Varying a minibinder against an Arf-GAP domain-containing protein

The surface this binder covers, on an Arf-GAP domain-containing protein from Mucorales, mixes positively charged arginines and lysines with exposed hydrophobic side chains. The binder has 63 residues, arranged as two helices joined by a loop. All structures and outcomes here are computed rather than measured, with each mutation's effect inferred from a predicted complex.

Target sequence: MREKQSRATQERHERILNELCKIEGNNKCADCLTPSPRWASYSLGIFLCIRCASLHRKMGTHISKVKSISMDQWTAQEIQNMKEKGGNNNVNQQVISAQDRYSSRNTGVSYTKYK

Starting binder: MSEIEYYNRELDKLNDILDSISDELYDIGAEDALAGDDPEIEKLLIAAYEAIKIAKDLIKEND

Folding the sequences together gives this model.
Amino acid sequence: MREKQSRATQERHERILNELCKIEGNNKCADCLTPSPRWASYSLGIFLCIRCASLHRKMGTHISKVKSISMDQWTAQEIQNMKEKGGNNNVNQQVISAQDRYSSRNTGVSYTKYK
Amino acid sequence: MSEIEYYNRELDKLNDILDSISDELYDIGAEDALAGDDPEIEKLLIAAYEAIKIAKDLIKEND
């Protein structure tokens, strides 16, 4: 059962996430660099396009937990975790990314980046 | 059961259906990403998610 929030709290949380998306690095998908991501992994602290978010969900919640910025309810703890992870650029630096190779790929069936 | 309790139960059922549809859209999005990223499928998925948001917002207004 999902935790219910007031409409005002949900709107405030979405505004915070929208401001986070304006930060350089967060304005492109962490995995494929597609501009204007509207999804996020709230466990990994990264912003994602719908395609990469869908692949993250297929990987399983033990690797990545995804939500839509505007269509799902966000807890204050989840928003704080996004801030504490430092955004796409910081998280990618930590995972020893092969971003250039992945950004050119259209056919992979597994995401090993976050193992 | 009061009419208000019945009404709220039906809104809960509708919200559950919207969540189930959202789950299926994620499955379609993952299949599209693996199959080659069709931009027309992506547009349709985004439109479907936007419609789900509108419906969920309307449900909240009546909750």
């Amino acid at each position: 059962m999902r935790e219910k929030q007031s409409r005002a709290t949900q709107e405030r949380h979405e505004r915070i996430l929208n401001e986070l998306c304006k930060i350089e690095g967060n304005n492109k998908c962490a995995d494929c660099l597609t501009p204007s991501p509207r999804w996020a992994s709230y466990s990994l602290g990264i912003f994602l396009c719908i395609r990469c978010a869908s692949l993250h969900r297929k990987m399983g919640t033990h690797i990545s937990k995804v939500k839509s910025i505007s269509m799902d309810q966000w807890t204050a703890q989840e928003i704080q975790n996004m801030k504490e992870k430092g955004g796409n650029n910081n998280v990618n630096q930590q995972v020893i990314s092969a971003q250039d190779r992945y950004s050119s790929r259209n056919t992979g069936v597994s995401y090993t980046k976050y193992k | 059961m009061s009419e208000i309790e019945y009404y709220n139960r039906e809104l809960d059922k509708l919200n559950d259906i919207l969540d189930s549809i959202s789950d299926e859209l994620y499955d379609i999005g993952a299949e599209d990403a693996l199959a080659g990223d069709d931009p027309e499928i992506e547009k349709l998925l985004i439109a479907a998610y936007e419609a789900i948001k509108i419906a969920k917002d309307l449900i909240k207004e009546n909750d």

At the start, the binder's first helix lays Y26 against target W39, S54 and R57, while A30, A33 and L34 cover target R51, S54, L55 and K58. From the second helix, Y49 contacts target W39, I50 and M71. Acidic binder residues add salt bridges: D23 to target R57, D32, D37 and E42 to target R51, and D63 to target K4. Each round mutates the current lead, initially this design, and is judged against it.

With D23W, engagement with the target likely fades. The first-helix aspartate pairs with target R57, whereas the tryptophan variant cannot be placed reliably. Trading a complementary charge for a bulky neutral ring probably suits this site poorly.

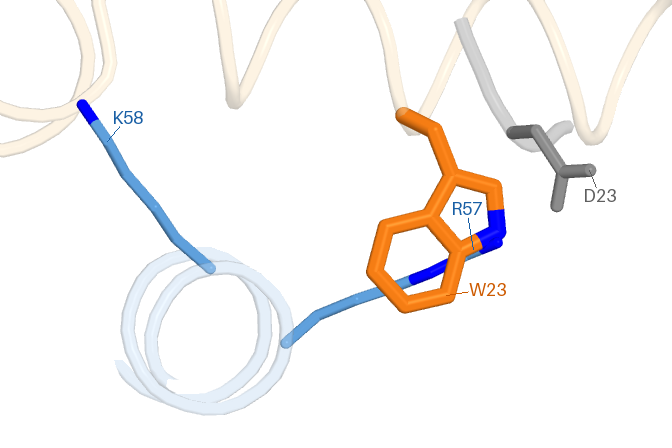
D23W beside target R57 and K58, with the old side chain gray, the new one orange and target residues blue. Dashes in these pictures mark polar contacts in a single prediction; only those that persist from model to model count as bonds in the text.

If the binder undergoes D32Y+G36S, its complex is predicted to form less readily. Binder D32 forms a salt bridge with target R51, while loop residue G36 has no stable contact. The variant's position is uncertain, and either the lost charge or a less flexible loop could be responsible.

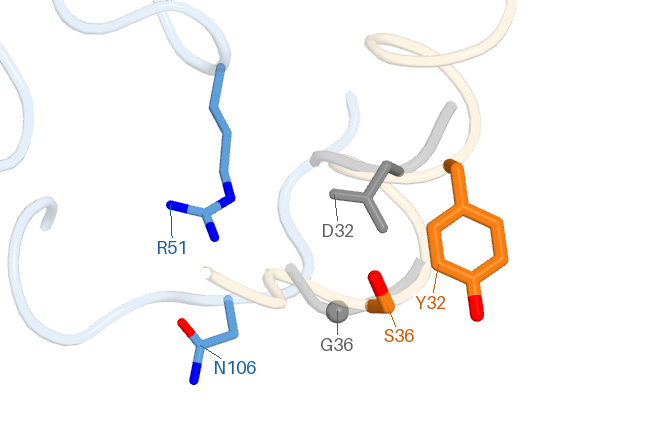
D32Y+G36S with target R51 and N106.

One would expect the K60D+D63Q variant to bind far more tightly than the current lead. Near the end of the second helix, K60 only grazes target R7, Q10 and Q73, whereas D60 hydrogen bonds to Q73. The binder's last residue exchanges its salt bridge with target K4 for a backbone hydrogen bond there and a hydrogen bond to target R2. Removing a lysine near this basic segment may help, though the mutations are not separated here. Both are carried forward.

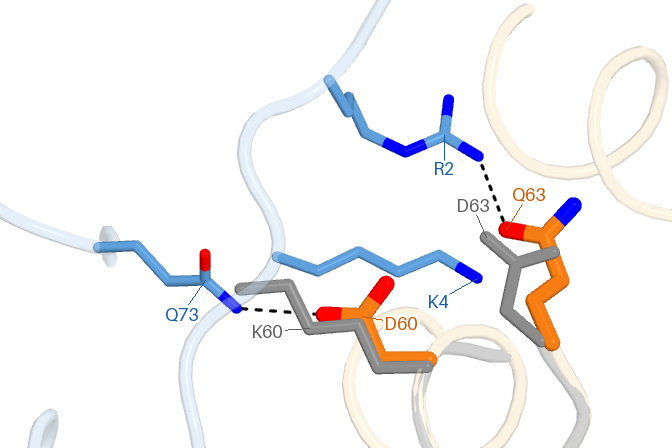
K60D+D63Q with target R2, K4 and Q73.

All told, the N15Y variant is predicted to bind much more weakly. In the first helix, N15 just brushes target R2, and with tyrosine no dependable arrangement emerges. So faint an original contact does not explain the loss.

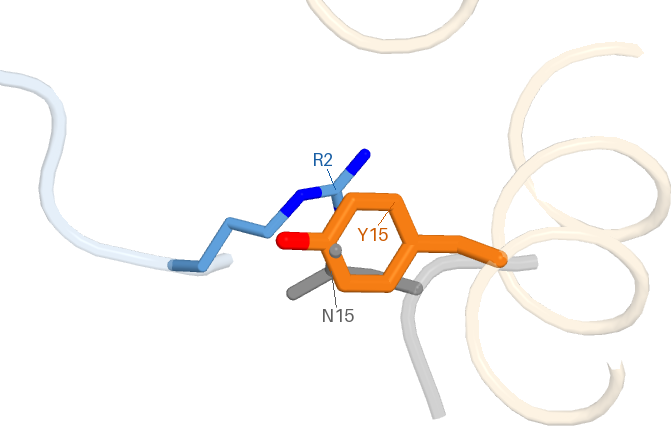
N15Y beside target R2.

The next round examines D60R, and modelled binding is greatly diminished. The aspartate's hydrogen bond to target Q73 gives way to packing on target K4 and hydrogen bonds to target Q10 and the Q5 backbone. These new contacts may not repay the cost of bringing a positive charge near a basic segment.

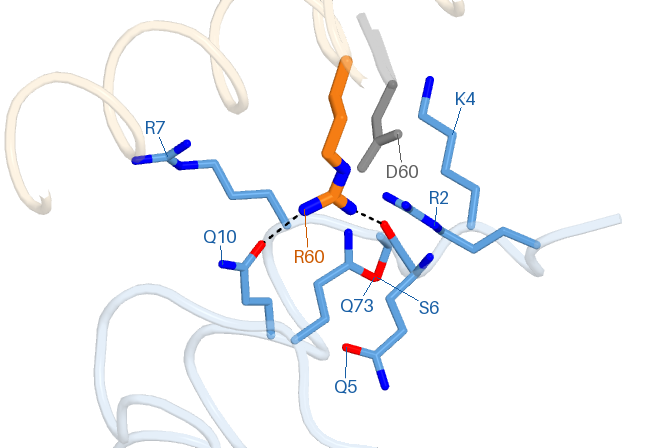
D60R among target residues including K4, Q5, Q10 and Q73.

The predicted effect of Y26F+D60K on binding is a large reduction. In the current lead, Y26 hydrogen bonds to target W39 and D60 to target Q73, but the variant has no well-defined placement. Phenylalanine lacks the tyrosine hydroxyl, and lysine returns a positive charge to position 60, so either could contribute.

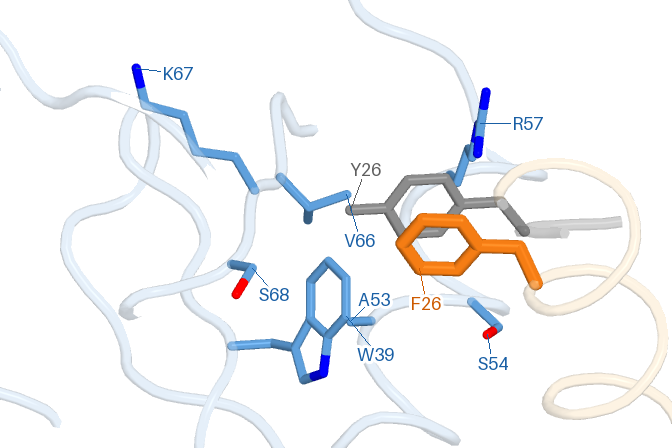
Y26F among target residues including W39, S54, R57 and V66.

With L34F+E50Q, engagement likely falls sharply. Binder L34 rests on target L55 and binder E50 on target M71, and their replacements' contacts are unresolved. A rigid ring may fit poorly where leucine sits, and glutamine removes a negative charge that could suit this basic target.

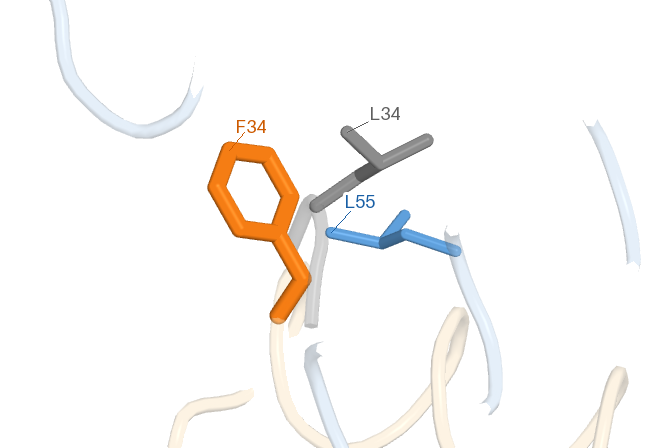
L34F beside target L55.

After D37E+Q63G, the complex is expected to form much less readily. In the binder's loop, E37 still lies against target R51 but makes a backbone hydrogen bond in place of D37's salt bridge, while binder D32 gains a bridge to that arginine. G63 loses the hydrogen bonds to target R2 and K4, and binder D60 releases target Q73. A loosened tail is a plausible cause, though the loop changes too.

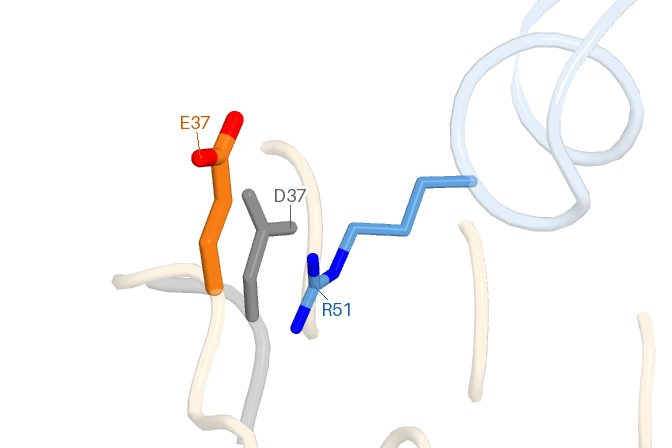
D37E beside target R51.

One would expect the N15Q+E42Y variant to bind far more weakly. Binder N15 scarcely reaches target R2, but E42, early in the second helix, lies against target I50 and pairs with target R51. The variant cannot be positioned with confidence. Losing that salt bridge is a reasonable suspect, although position 15 may share the blame.

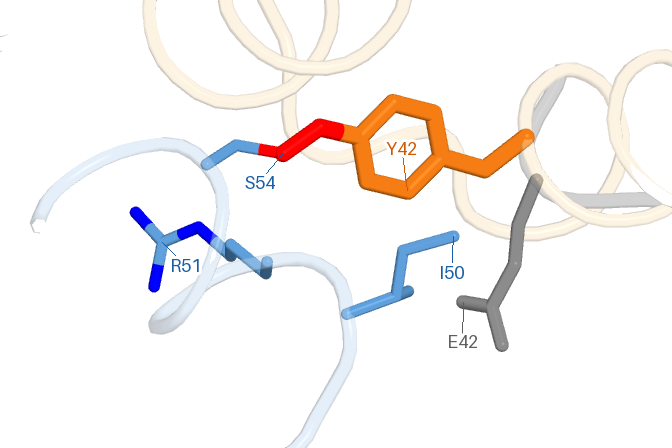
E42Y with target I50, R51 and S54.

All told, the Y49L variant is predicted to bind more strongly. The second-helix tyrosine touches target W39, I50 and M71, while leucine keeps only M71 and binder I46 now meets target I50. Binder Y26 also loses contact with target S54 and V66, and binder D60 its hydrogen bond to target Q73. The smaller side chain may let the helix settle more comfortably, but the contacts alone do not explain the gain. Y49L joins the current lead.

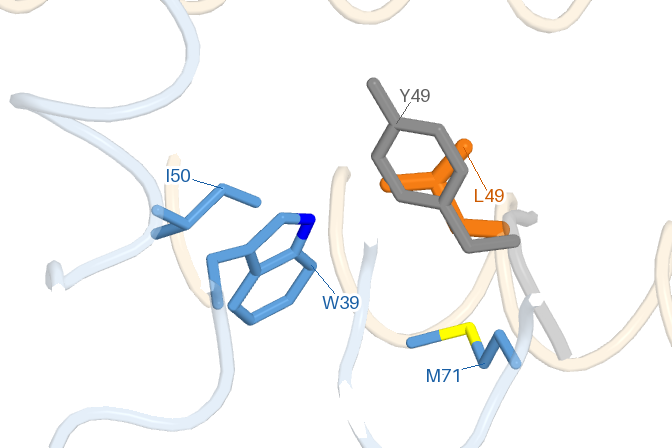
Y49L with target W39, I50 and M71.

Here N15Y is examined on the updated lead, and computed binding is greatly diminished. Asparagine has no lasting contact, whereas tyrosine leans on target R2. Binder D12 also pairs with that arginine, and binder Y26 hydrogen bonds to target D72. However, binder D27 switches from target K58 to R57, and binder A33 and L34 leave target L55. Gaining a hold at one end of the helix may pry up the other.

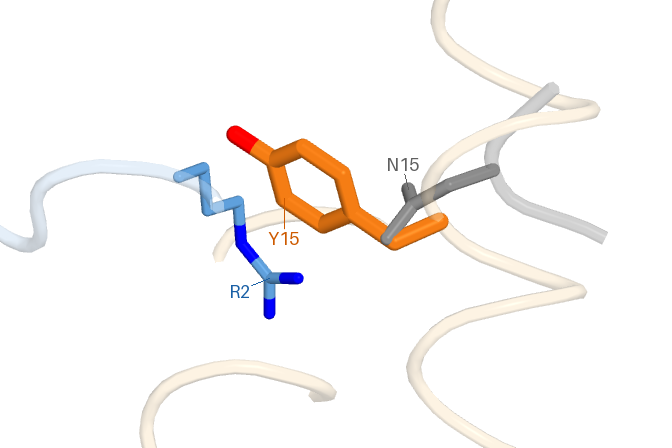
N15Y beside target R2.

The modelled effect of Y26M+D27A on binding is a large reduction. Methionine contacts target W39, A53, S54 and R57, and binder L49 reaches W39 too, but the tyrosine's hydrogen bond to that tryptophan is gone. Alanine gives up D27's salt bridge to target K58. Extra packing apparently fails to make up for these polar interactions.

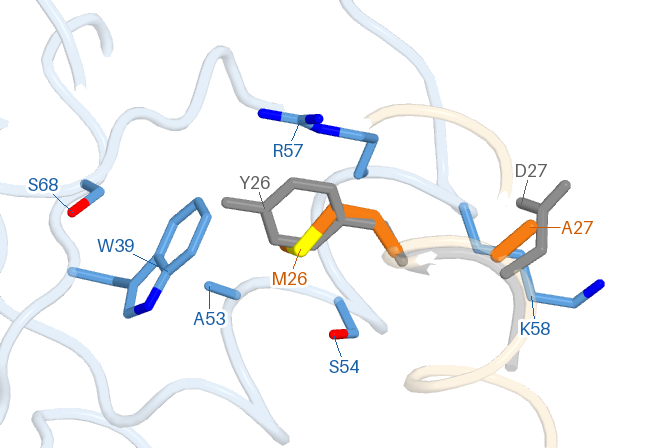
Y26M+D27A among target residues including W39, R57 and K58.

The Y26A+E61R variant's engagement likely fades steeply. Alanine removes the ring that lies on target W39 and R57, while arginine reverses the charge of binder E61, which pairs with target R7. No reliable complex emerges, and either a cavity or charge repulsion could account for that.

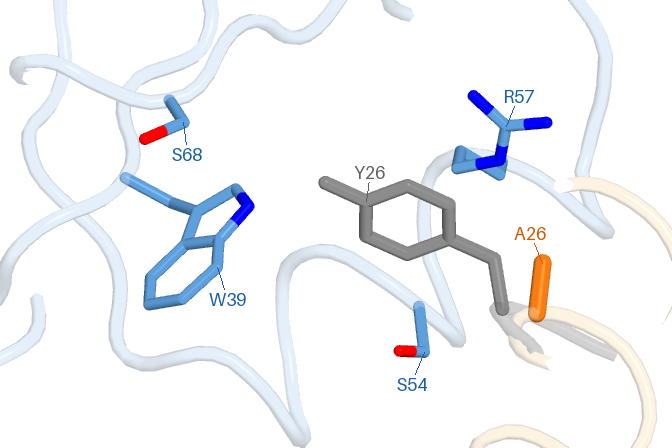
Y26A with target W39, S54, R57 and S68.

If the binder undergoes S20E, its complex is predicted to form about as readily. Neither serine nor glutamate makes a persistent contact from this first-helix position, suggesting that added negative charge does little without a partner. The current lead is unchanged.

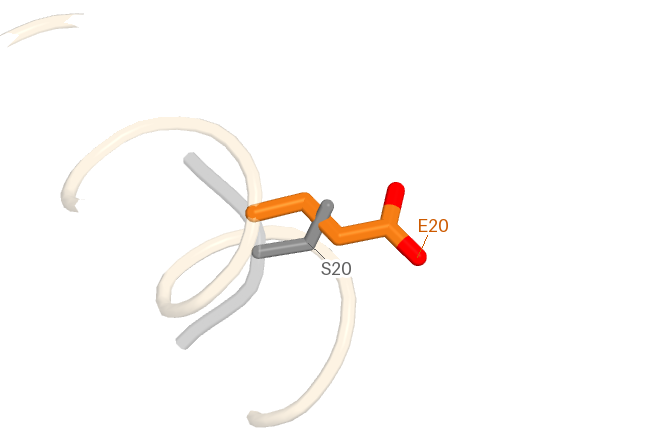
S20E, with no target residue close enough to be drawn.

One would expect the A30D variant to bind far more weakly. The first-helix alanine nestles against target S54, L55 and K58, while the aspartate variant's placement is uncertain. Despite the nearby lysine, the space is probably too tight for a larger, charged side chain.

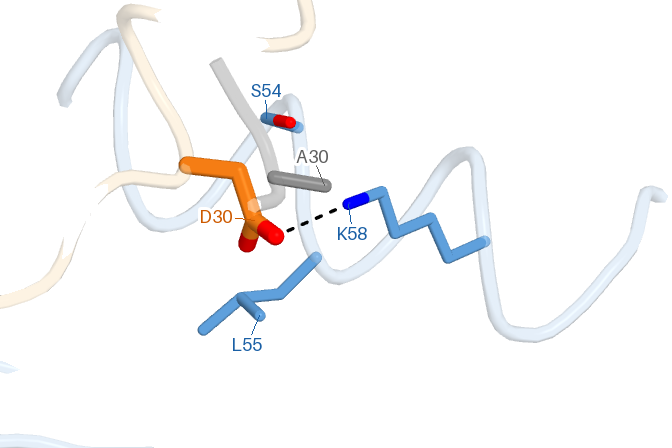
A30D with target S54, L55 and K58.

Overall, the D27E+E50D variant is predicted to bind much as before. E27 preserves the salt bridge to target K58, the shorter D50 nearly loses touch with target M71, and binder Y26 regains target S54. Both mutations keep their charge, which may be why the pair is tolerated. Neither is carried forward.

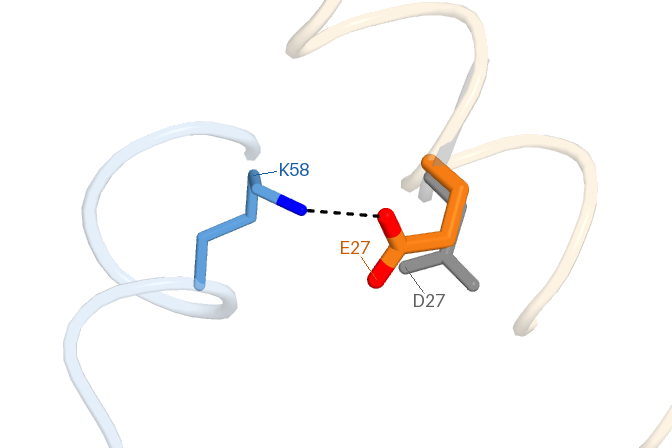
D27E beside target K58.

This round examines N15Y+D37G, and modelled binding is enhanced. Y15 rests on target R2 where asparagine had no stable contact, and that arginine gains salt bridges from binder D12 and D60 and a hydrogen bond from binder Q63. In the loop, glycine gives up D37's salt bridge and only skims target R51. Since N15Y alone fares much worse on the same lead, D37G makes the difference in this setting, though it is not tested by itself. A more flexible loop may let the helix engage R2 while keeping its hold on target L55. Both mutations enter the current lead.

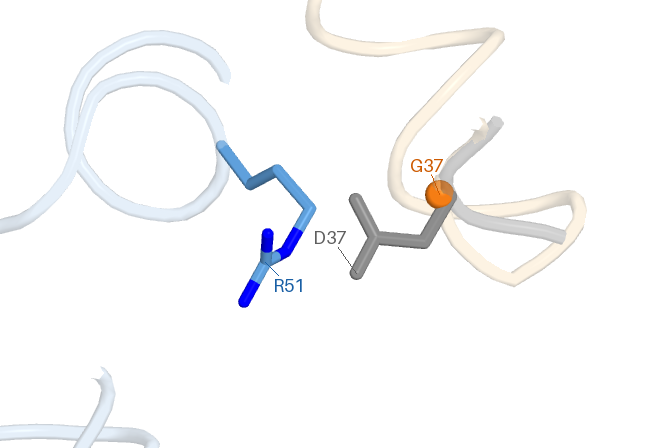
D37G beside target R51.

The predicted effect of A33L on binding is a large reduction. Near the end of the first helix, alanine sits against target R51 and L55, and the leucine variant finds no clear placement. The added bulk probably holds the two surfaces apart.

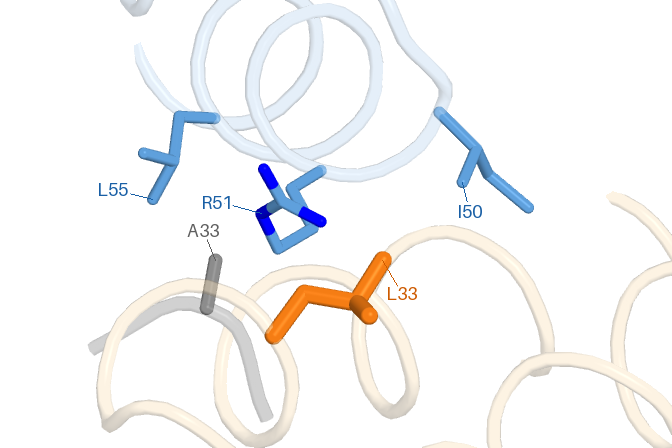
A33L with target I50, R51 and L55.

With A30T, engagement likely weakens greatly. Where alanine touches target S54, L55 and K58, threonine meets target I50 and S54 and hydrogen bonds to the serine. Binder Y26 trades its hydrogen bond to target W39 for bonds to the I50 and S54 backbone, binder D27 loses its bridge to target K58, and binder A33 leaves target R51. Even this modest increase in size seems to displace the helix.

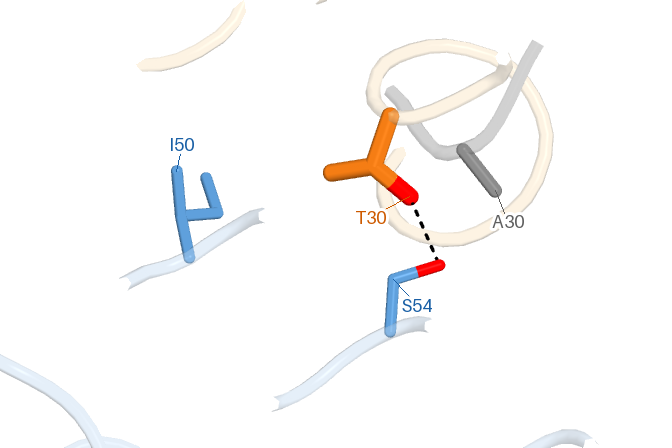
A30T with target I50 and S54.

The best design overall carries N15Y+D37G+Y49L+K60D+D63Q. It is predicted to bind far better than the starting binder, and its interface is modelled with confidence.

Final binder: MSEIEYYNRELDKLYDILDSISDELYDIGAEDALAGGDPEIEKLLIAALEAIKIAKDLIDENQ

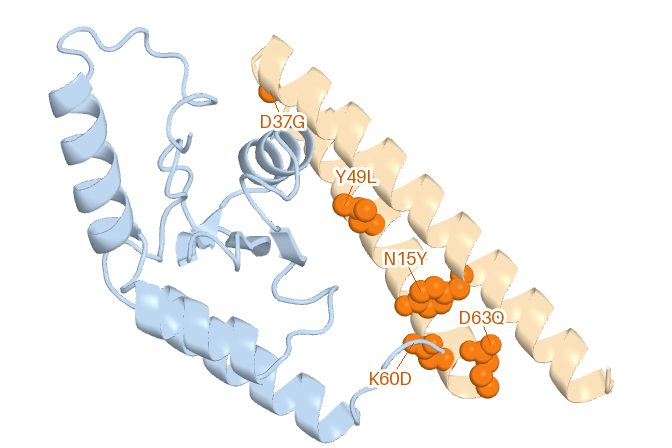
The final complex, with the target pale blue, the binder pale orange and side chains that differ from the start as orange spheres.

The predictions favor a binder whose first helix lies close against this target, with alanines at 30 and 33, leucine at 34 on target L55, and tyrosine at 26 to both cover and hydrogen bond to target W39. On the second helix, they prefer leucine to tyrosine at 49, beside target M71. Around this center, they favor acidic side chains with definite partners: binder D23 with target R57, aspartate or glutamate at 27 with target K58, E42 with target R51, and E61 with target R7. Target R2 is held by binder D12, Y15, D60 and Q63, although the tyrosine is favored only alongside glycine at 37.

They argue against larger side chains at binder positions 30 and 33, a positive charge at 60, and a bulky neutral residue at 23. Variants replacing Y26, L34, E42 or E61 also fare poorly, though each carries a second mutation. New contacts that come at the price of shifting the first helix from its seat are predicted to be a poor trade.